The target was a SnoaL-like domain-containing protein from Devosiaceae.

Target sequence: MTQLIDVVRAYFRGIEQGDLNAVLDCYWDDAVQIEWPNRLKAKGDRRGIAQLAADFGKGRALLSRQSYEVERFAETANYVVVEVLWRGSLAMPVGKLAAGNEMVAHSSIAFDFRDGRITSQRNYDCFEEF

Starting antibody Fv, numbered sequentially along each chain: VH: EVQLVQSGAEVKKPGESLRISCKGSGYSFSGYPITWVRQMPGKGLEWMGRIQIKVPLTNYSPSFQGHVTISADKSISTAYLQWSSLKASDTAMYYCARRLDPAHKGLYYWGQGTLVTVSS VL: DIQMTQSPSSLSASVGDRVTITCRASQSIEKYLNWYQQKPGKAPKLLIYAASNLESGVPSRFSGSGSGTDFTLTISSLQPEDFATYYCQQSYSTPLQTFGQGTKVEIK

Modelled complex:
């Protein structure tokens, strides 16, 4: 039996590898991703699956690589929250950081599930200064 | 009950076109990718390609890129494998398959197979 | 792409024998390796996913091990219903999920 944290790890792996198919596999068709306001996205963002797929390449243009280190998590029957250390190597300058520099975020990400797939995702991203 | 039911056996000549089908039932069809697998007579399994139906997004093995087309019609819960010009080497059993869930990448559900025979 | 090589191509064994089949990947696939059983005239059946996780309903005499490039499927005590062809498949990168060439297990 697959635990919900394993789906979350598959999601992060998909992001890290730039694997849109693997990322989409983690969501239901009607899933919603919310990024709350943060240093990189001042107004936040709200995306369904079609928009998430369309936007996937933008992250690849900004970053040469990225990683998620899960520091801890809590899981219930249909809910996972993770605390992650996110690191991104820049492909272009952003703020005070040059291309090749590392951007860092300390994030909490909450996921709601139905039958082993994400229906709702909420990102709380605390970026280090850039 | 999740089922994948494939269209019946086909006998064709080289150069002819063909479309075979895989109908999914017992689940939300667009929620799961469909994978096509070839097995030539007496040979092993070959991964051909996959369609992520909900986008859609289709990917092919380099060996099949440009030779076959994978598609789907969500309104009738059906995926397709299609040739515009068959070759004798296309003689094989063709399976459609589906994995169980996103973290479980093994192909758990399989269709019964469609035998395609291409001979002059 | 990632090539998967199984060994042996075939083997003959008696009921009760311990059977070991190996699978080697051309590059590390971590533990993203699946095992399938196929009987004549039938579609493949998933036995093991993620190298060592036994699929529901699969007898406990089947086990998988390995990570990186070298993987093993073991049948601890071969039964009459286990005479079949076995395939490994890497699922490390999506979408291309290459199969090994297969290992036929025959009755001696």
């Amino acid at each position: 039996m697959t635990q919900l944290i394993d789906v979350v790890r598959a999601y992060f792996r998909g992001i890290e590898q730039g694997d849109l198919n693997a990322v989409l596999d983690c969501y239901w068709d009607d899933a919603v991703q919310i990024e709350w306001p943060n240093r990189l996205k001042a107004k936040g963002d709200r995306r369904g699956i079609a928009q998430l797929a369309a936007d996937f390449g933008k992250g690849r243009a900004l970053l040469s690589r990225q990683s998620y280190e899960v520091e801890r998590f809590a899981e219930t029957a249909n809910y996972v929250v993770v605390e992650v250390l996110w690191r991104g190597s820049l492909a272009m300058p952003v703020g005070k950081l040059a291309a090749g520099n590392e951007m860092v975020a300390h994030s909490s990400i909450a996921f709601d599930f139905r039958d082993g797939r994400i229906t709702s995702q909420r990102n709380y991203d605390c970026f280090e200064e850039f | 009950e999740v089922q994948l039911v494939q269209s019946g056996a086909e006998v064709k000549k080289p150069g002819e076109s063909l479309r075979i089908s895989c109908k999914g039932s017992g689940y939300s069809f667009s929620g799961y990718p469909i994978t096509w697998v070839r097995q030539m007579p007496g040979k092993g399994l070959e991964w051909m390609g996959r369609i992520q139906i909900k986008v859609p997004l289709t990917n092919y093995s380099p060996s099949f890129q440009g030779h076959v087309t994978i598609s789907a019609d969500k309104s009738i819960s059906t995926a397709y494998l299609q040739w515009s010009s068959l070759k004798a080497s296309d003689t094989a059993m063709y399976y459609c398959a589906r994995r169980l869930d996103p973290a479980h990448k093994g192909l758990y559900y399989w269709g019964q197979g469609t035998l395609v025979t291409v001979s002059s | 792409d990632i090539q998967m090589t199984q060994s042996p191509s075939s083997l003959s064994a008696s009921v009760g024998d311990r059977v070991t089949i190996t699978c080697r990947a051309s590059q590390s696939i971590e533990k993203y390796l699946n095992w399938y059983q196929q009987k004549p005239g039938k579609a493949p059946k998933l036995l093991i996913y993620a190298a060592s996780n036994l699929e529901s309903g699969v007898p406990s005499r089947f086990s998988g091990s390995g990570s990186g490039t070298d993987f093993t499927l073991t049948i601890s005590s071969l039964q009459p219903e286990d005479f079949a062809t076995y395939y490994c498949q890497q699922s490390y990168s999506t979408p291309l999920q290459t199969f090994g060439q297969g290992t036929k297990v025959e009755i001696k």

All structures and binding outcomes here are predictions from modelled complexes, not measurements.

## Round 1

By the model's reckoning, heavy-chain G31R/A103W bound far more weakly than its parent, the starting design. In CDR-H1, G31 had made a backbone hydrogen bond to target R117, while A103 in CDR-H3 lay against target D6 and V7. The variant could not be placed reliably. Arginine near R117 or a bulky ring against the helix might each have been responsible.

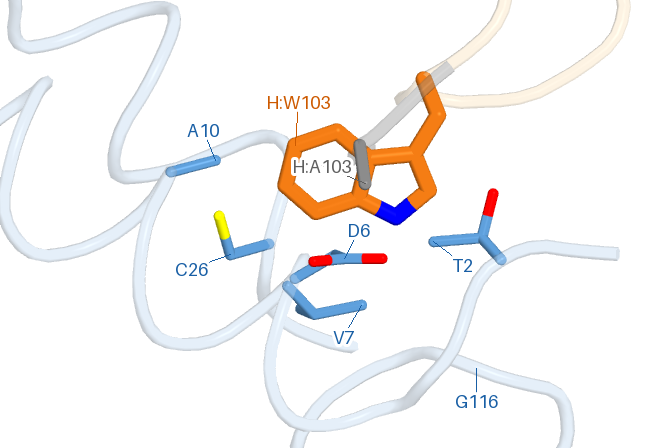
Heavy-chain A103W near target D6 and V7, with the old side chain gray, the new one orange and target residues blue. Only one of the repeated predictions is pictured each time, with dashes for its possible hydrogen bonds; the text counts only contacts that most of the models share.

## Round 2

With heavy-chain A103K alone, predicted affinity fell sharply. Again no dependable complex emerged. Lysine might have paired with target D6, but both large replacements had fared badly, suggesting room for only a small side chain.

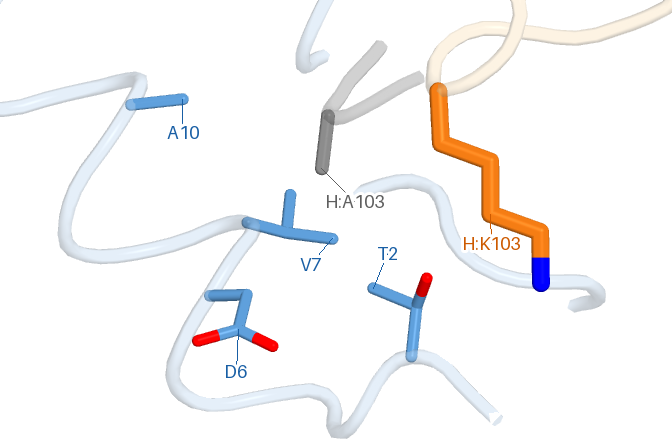
Heavy-chain A103K beside target D6, V7 and A10.

## Round 3

Heavy-chain P102I/H104N with light-chain Y49F was a weaker binder than the parent in the model. P102 had nestled against target D25, C26 and R117, whereas H104 and framework Y49 only grazed target T2 and M1, respectively. The variant's placement was uncertain, leaving the well-embedded proline as the likeliest, but unproven, loss.

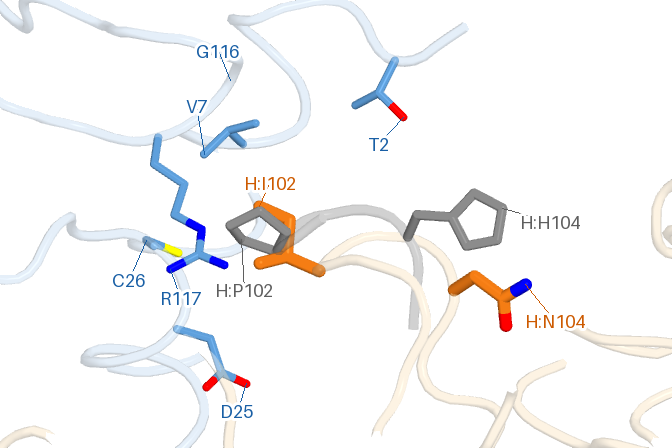
Heavy-chain P102I/H104N near target T2, D25, C26 and R117.

## Round 4

The model judged heavy-chain D101H a much weaker binder than the parent. D101, in CDR-H3, had rested against target T2, and histidine gave no trustworthy arrangement. That modest contact hardly explained so large a loss; the aspartate may also have supported the loop's shape.

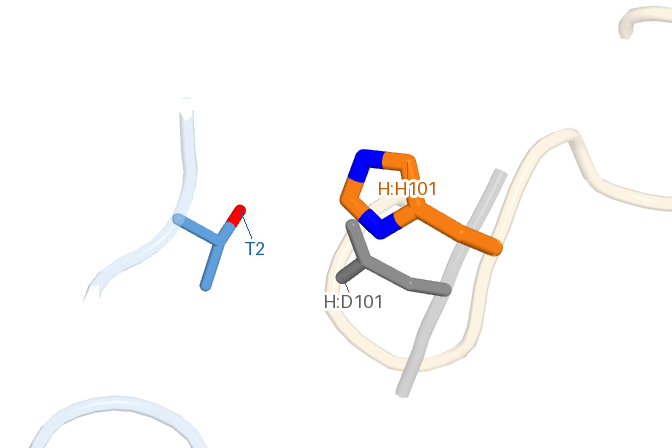
Heavy-chain D101H beside target T2.

## Round 5

With heavy-chain S30R and light-chain Y92L, computed affinity rose greatly, and this variant became the parent. In CDR-H1, a hydrogen bond to target D29 became a salt bridge. In CDR-L3, leucine only brushed target R13, where tyrosine had lain against it, and nearby light-chain T94 gained contact with target A22. Either the charge pairing or a better-seated light-chain loop could have helped.

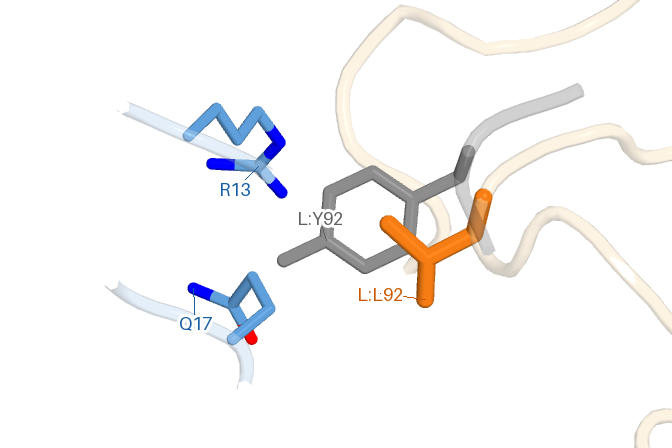
Light-chain Y92L near target R13 and Q17.

## Round 6

Heavy-chain P33L/L57V with light-chain L92F was predicted to bind less well than the parent. L33 reached target N21 and D25, V57 shifted from target L20 to N21, and F92 met target R13 and bonded to Q17 through backbone. However, heavy-chain R50 and Q52 lost their polar bonds to target D25, and R50 switched to target D19. Disturbing that network probably outweighed the added packing.

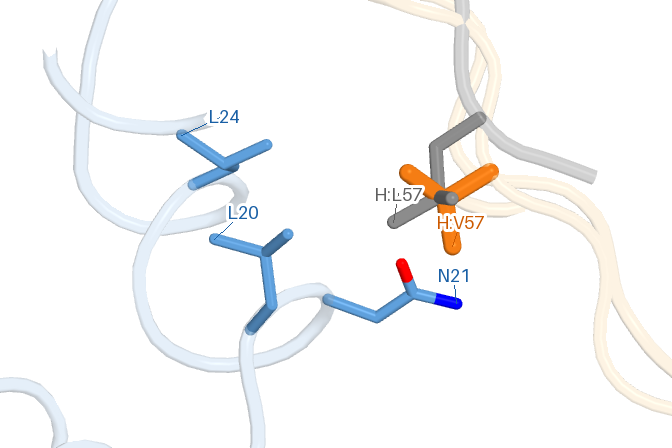
Heavy-chain L57V near target L20, N21 and L24.

## Round 7

In the model, heavy-chain I51K bound more strongly than the parent, and it was carried forward. Neither residue at this CDR-H2 position touched the target consistently, so the effect was presumably indirect. Heavy-chain Q52 gained a hydrogen bond to target N21, while heavy-chain K54 moved away from the like charge of target R117 and gave up its bond to the target Y27 backbone.

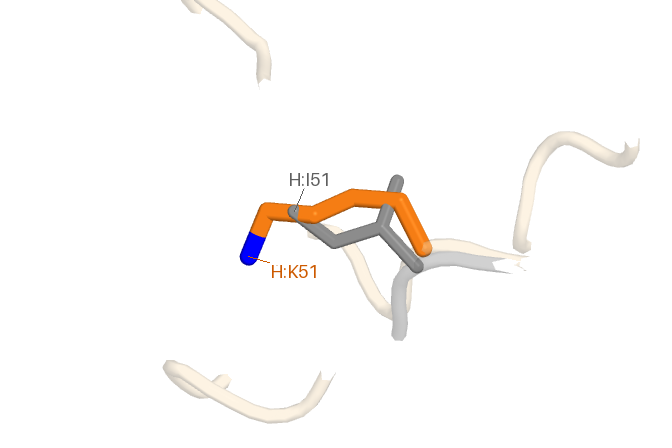
Heavy-chain I51K, with no target residue close enough to draw.

## Round 8

Expected affinity dropped steeply with heavy-chain R30G and light-chain Y32K. Glycine surrendered the salt bridge to target D29, although heavy-chain K74 formed one instead. In CDR-L1, Y32 had hydrogen-bonded to and lain against target R13; lysine put a positive charge there. Repulsion was a plausible cause, though the mutations were not separated.

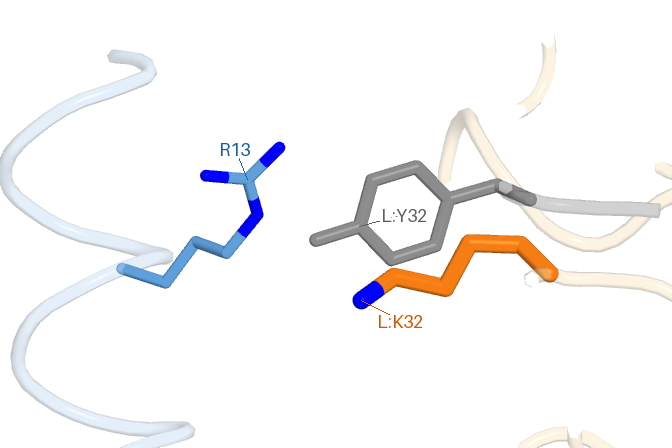
Light-chain Y32K beside target R13.

## Round 9

Heavy-chain V55I was about as effective a binder as the parent in the prediction, and was not kept. This CDR-H2 valine had skimmed target L24, I49 and A50. Isoleucine settled against L24, but light-chain Y32 lost its packing with target R13, and heavy-chain R30 approached target R114. The small changes may have cancelled out.

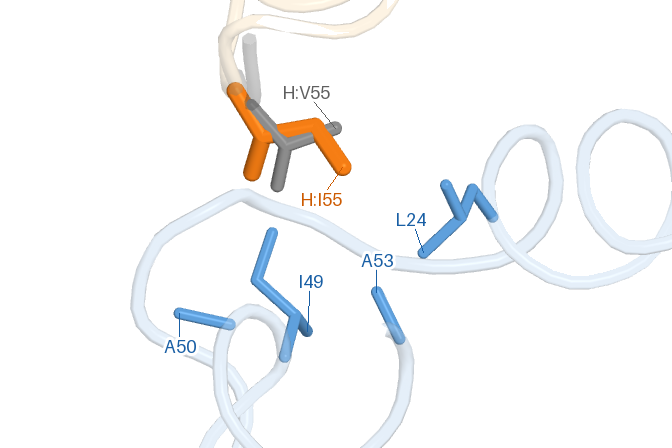
Heavy-chain V55I near target L24, I49 and A50.

## Round 10

By the model's estimate, heavy-chain S28W/Q52K bound far more weakly than the parent. S28 had touched target W28, and Q52 had hydrogen-bonded to target N21 and D25 while lying against L24. No reliable complex was obtained. An amide both donates and accepts hydrogen bonds, a versatility lysine lacks, but crowding by the new tryptophan was also possible.

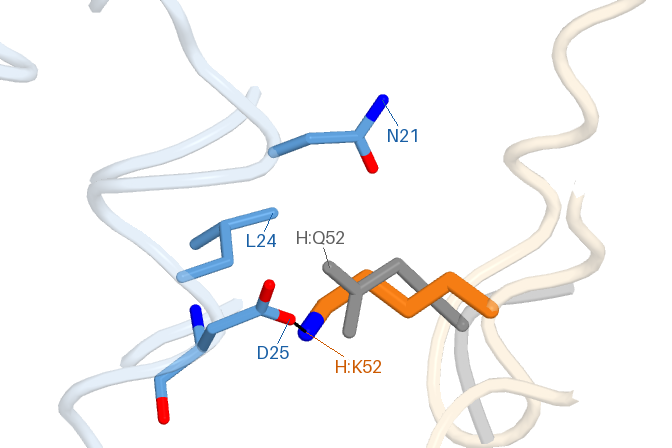
Heavy-chain Q52K near target N21, L24 and D25.

## Round 11

Heavy-chain P102N greatly decreased predicted affinity. Asparagine still met target D25 and C26, but lost proline's contacts with V7 and R117. Heavy-chain D101 also lost its hydrogen bond to target T2, and heavy-chain K54 and R99 came close to the positive R117. Proline's compact, rigid ring probably both filled this site and organized CDR-H3.

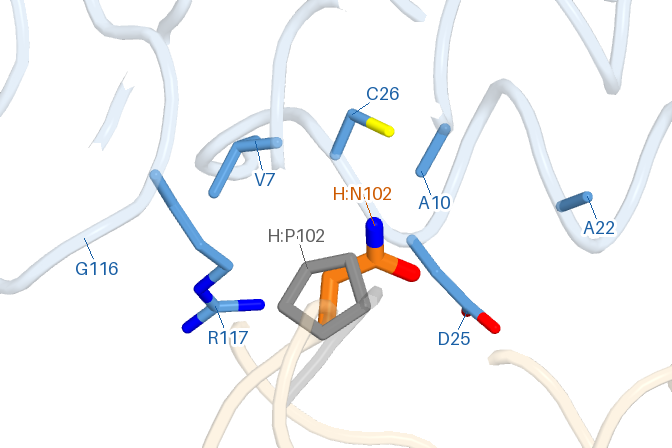
Heavy-chain P102N among target V7, D25, C26 and R117.

## Round 12

Light-chain S93T was modelled as a stronger binder and became the parent. Both serine and threonine made only glancing contact with target D19, and light-chain Y32 lost its packing with target R13. The contacts did not explain the gain, though branched threonine might have steadied CDR-L3.

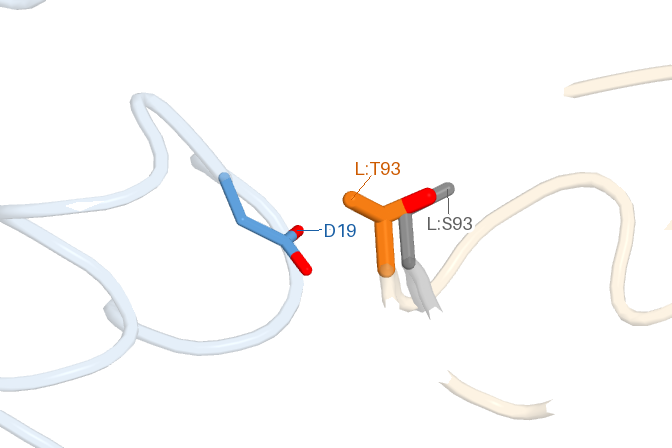
Light-chain S93T beside target D19.

## Round 13

The model rated heavy-chain R30T/P33G/R50Y a stronger binder than the parent, and all three mutations were retained. T30 gave up the salt bridge to target D29, showing that it was dispensable here, while G33, like proline, scarcely reached target D25. In CDR-H2, R50 had hydrogen-bonded to target N21 and formed a salt bridge with D25; tyrosine instead lay against N21 and hydrogen-bonded to D25. Heavy-chain K54 regained the target Y27 backbone and traded packing with L24 for W28 and I49. The benefit could not be assigned to any one mutation.

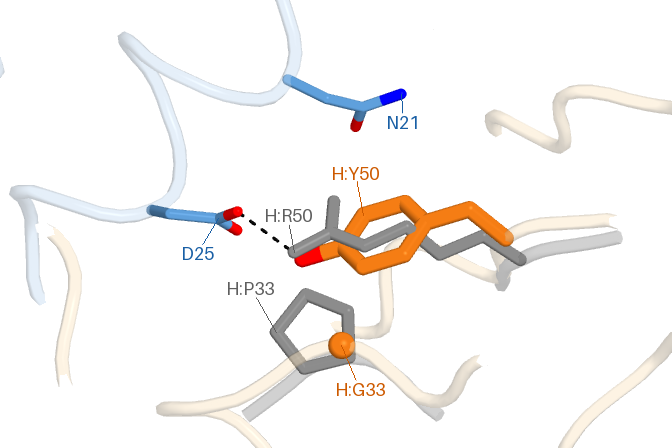
Heavy-chain R50Y and P33G near target N21 and D25.

## Round 14

Computed affinity decreased markedly with heavy-chain G31S/Y50E/R99K. S31 kept the backbone bond to target R117 and added contact with W28, and K99 preserved the CDR-H3 salt bridge to target D25. E50, however, replaced tyrosine's hydrogen bond with a negative charge beside D25, making repulsion the most likely explanation.

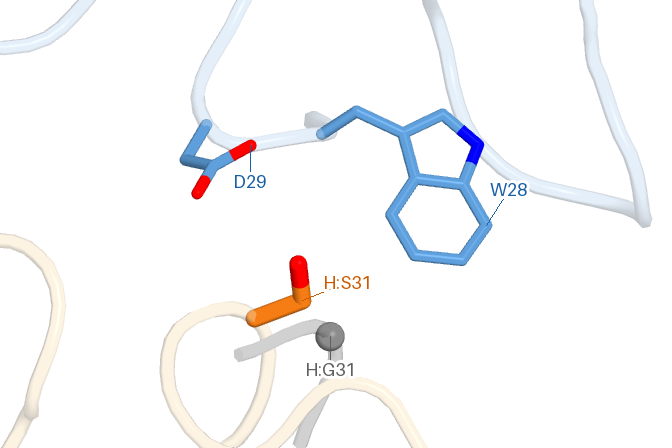
Heavy-chain G31S near target W28 and D29.

## Round 15

Heavy-chain K54L/V55E/P102Y was predicted to be a far weaker binder than the parent, and could not be positioned with confidence. Leucine could not reproduce K54's hydrogen bonds to the target L24 and Y27 backbone. E55 brought charge to a position near hydrophobic target L24 and I49, and tyrosine replaced the closely fitted proline. Any of these could have been costly.

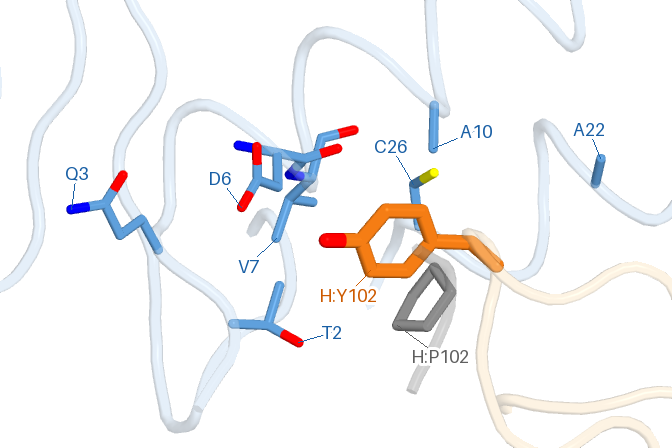
Heavy-chain P102Y near target D6, V7, A10 and C26.

## The final design

The best design came from round 13, with a confidently modelled interface and far stronger predicted binding than the start. It carried heavy-chain S30T/P33G/R50Y/I51K and light-chain Y92L/S93T.

Final sequence: VH: EVQLVQSGAEVKKPGESLRISCKGSGYSFTGYGITWVRQMPGKGLEWMGYKQIKVPLTNYSPSFQGHVTISADKSISTAYLQWSSLKASDTAMYYCARRLDPAHKGLYYWGQGTLVTVSS VL: DIQMTQSPSSLSASVGDRVTITCRASQSIEKYLNWYQQKPGKAPKLLIYAASNLESGVPSRFSGSGSGTDFTLTISSLQPEDFATYYCQQSLTTPLQTFGQGTKVEIK

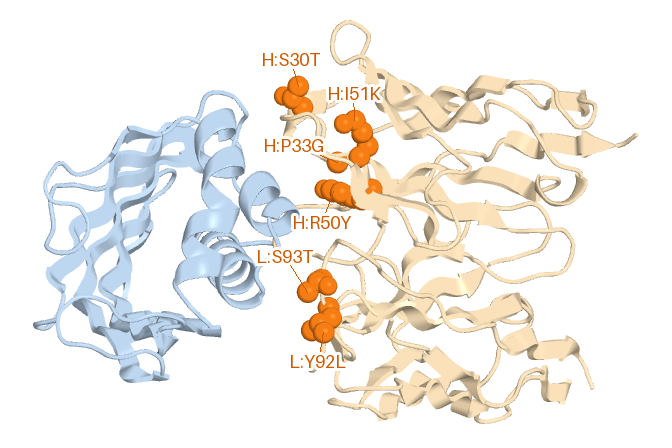
The final complex, with the target pale blue, the binder pale orange and side chains differing from the start as orange spheres.

## What the target wanted

The predictions favored a polar network around target N21 and D25: a hydrogen-bond donor at heavy-chain 50, amides at heavy-chain Q52 and N59, and a positive charge at heavy-chain 99. Alongside it, heavy-chain K54 bonded to the target L24 and Y27 backbone, and hydrophobic heavy-chain L57 covered target L20.

In CDR-H3, they favored keeping D101 against target T2, proline at 102 against target V7, D25, C26 and R117, and small A103 beside target D6. Heavy-chain G31 and Y32 also held target R117. From the light chain, acidic E30 paired with target R13, L92 and T93 met target Q17, and the hydroxyl-bearing T94 hydrogen-bonded to target D19.

The modelled losses argued against replacing heavy-chain D101 or P102 and against enlarging A103. Less directly, since other mutations came with them, they argued against negative charge beside target D25 and positive charge beside target R13. The model's gains came with those CDR-H3 residues intact, sometimes from positions with little or no target contact.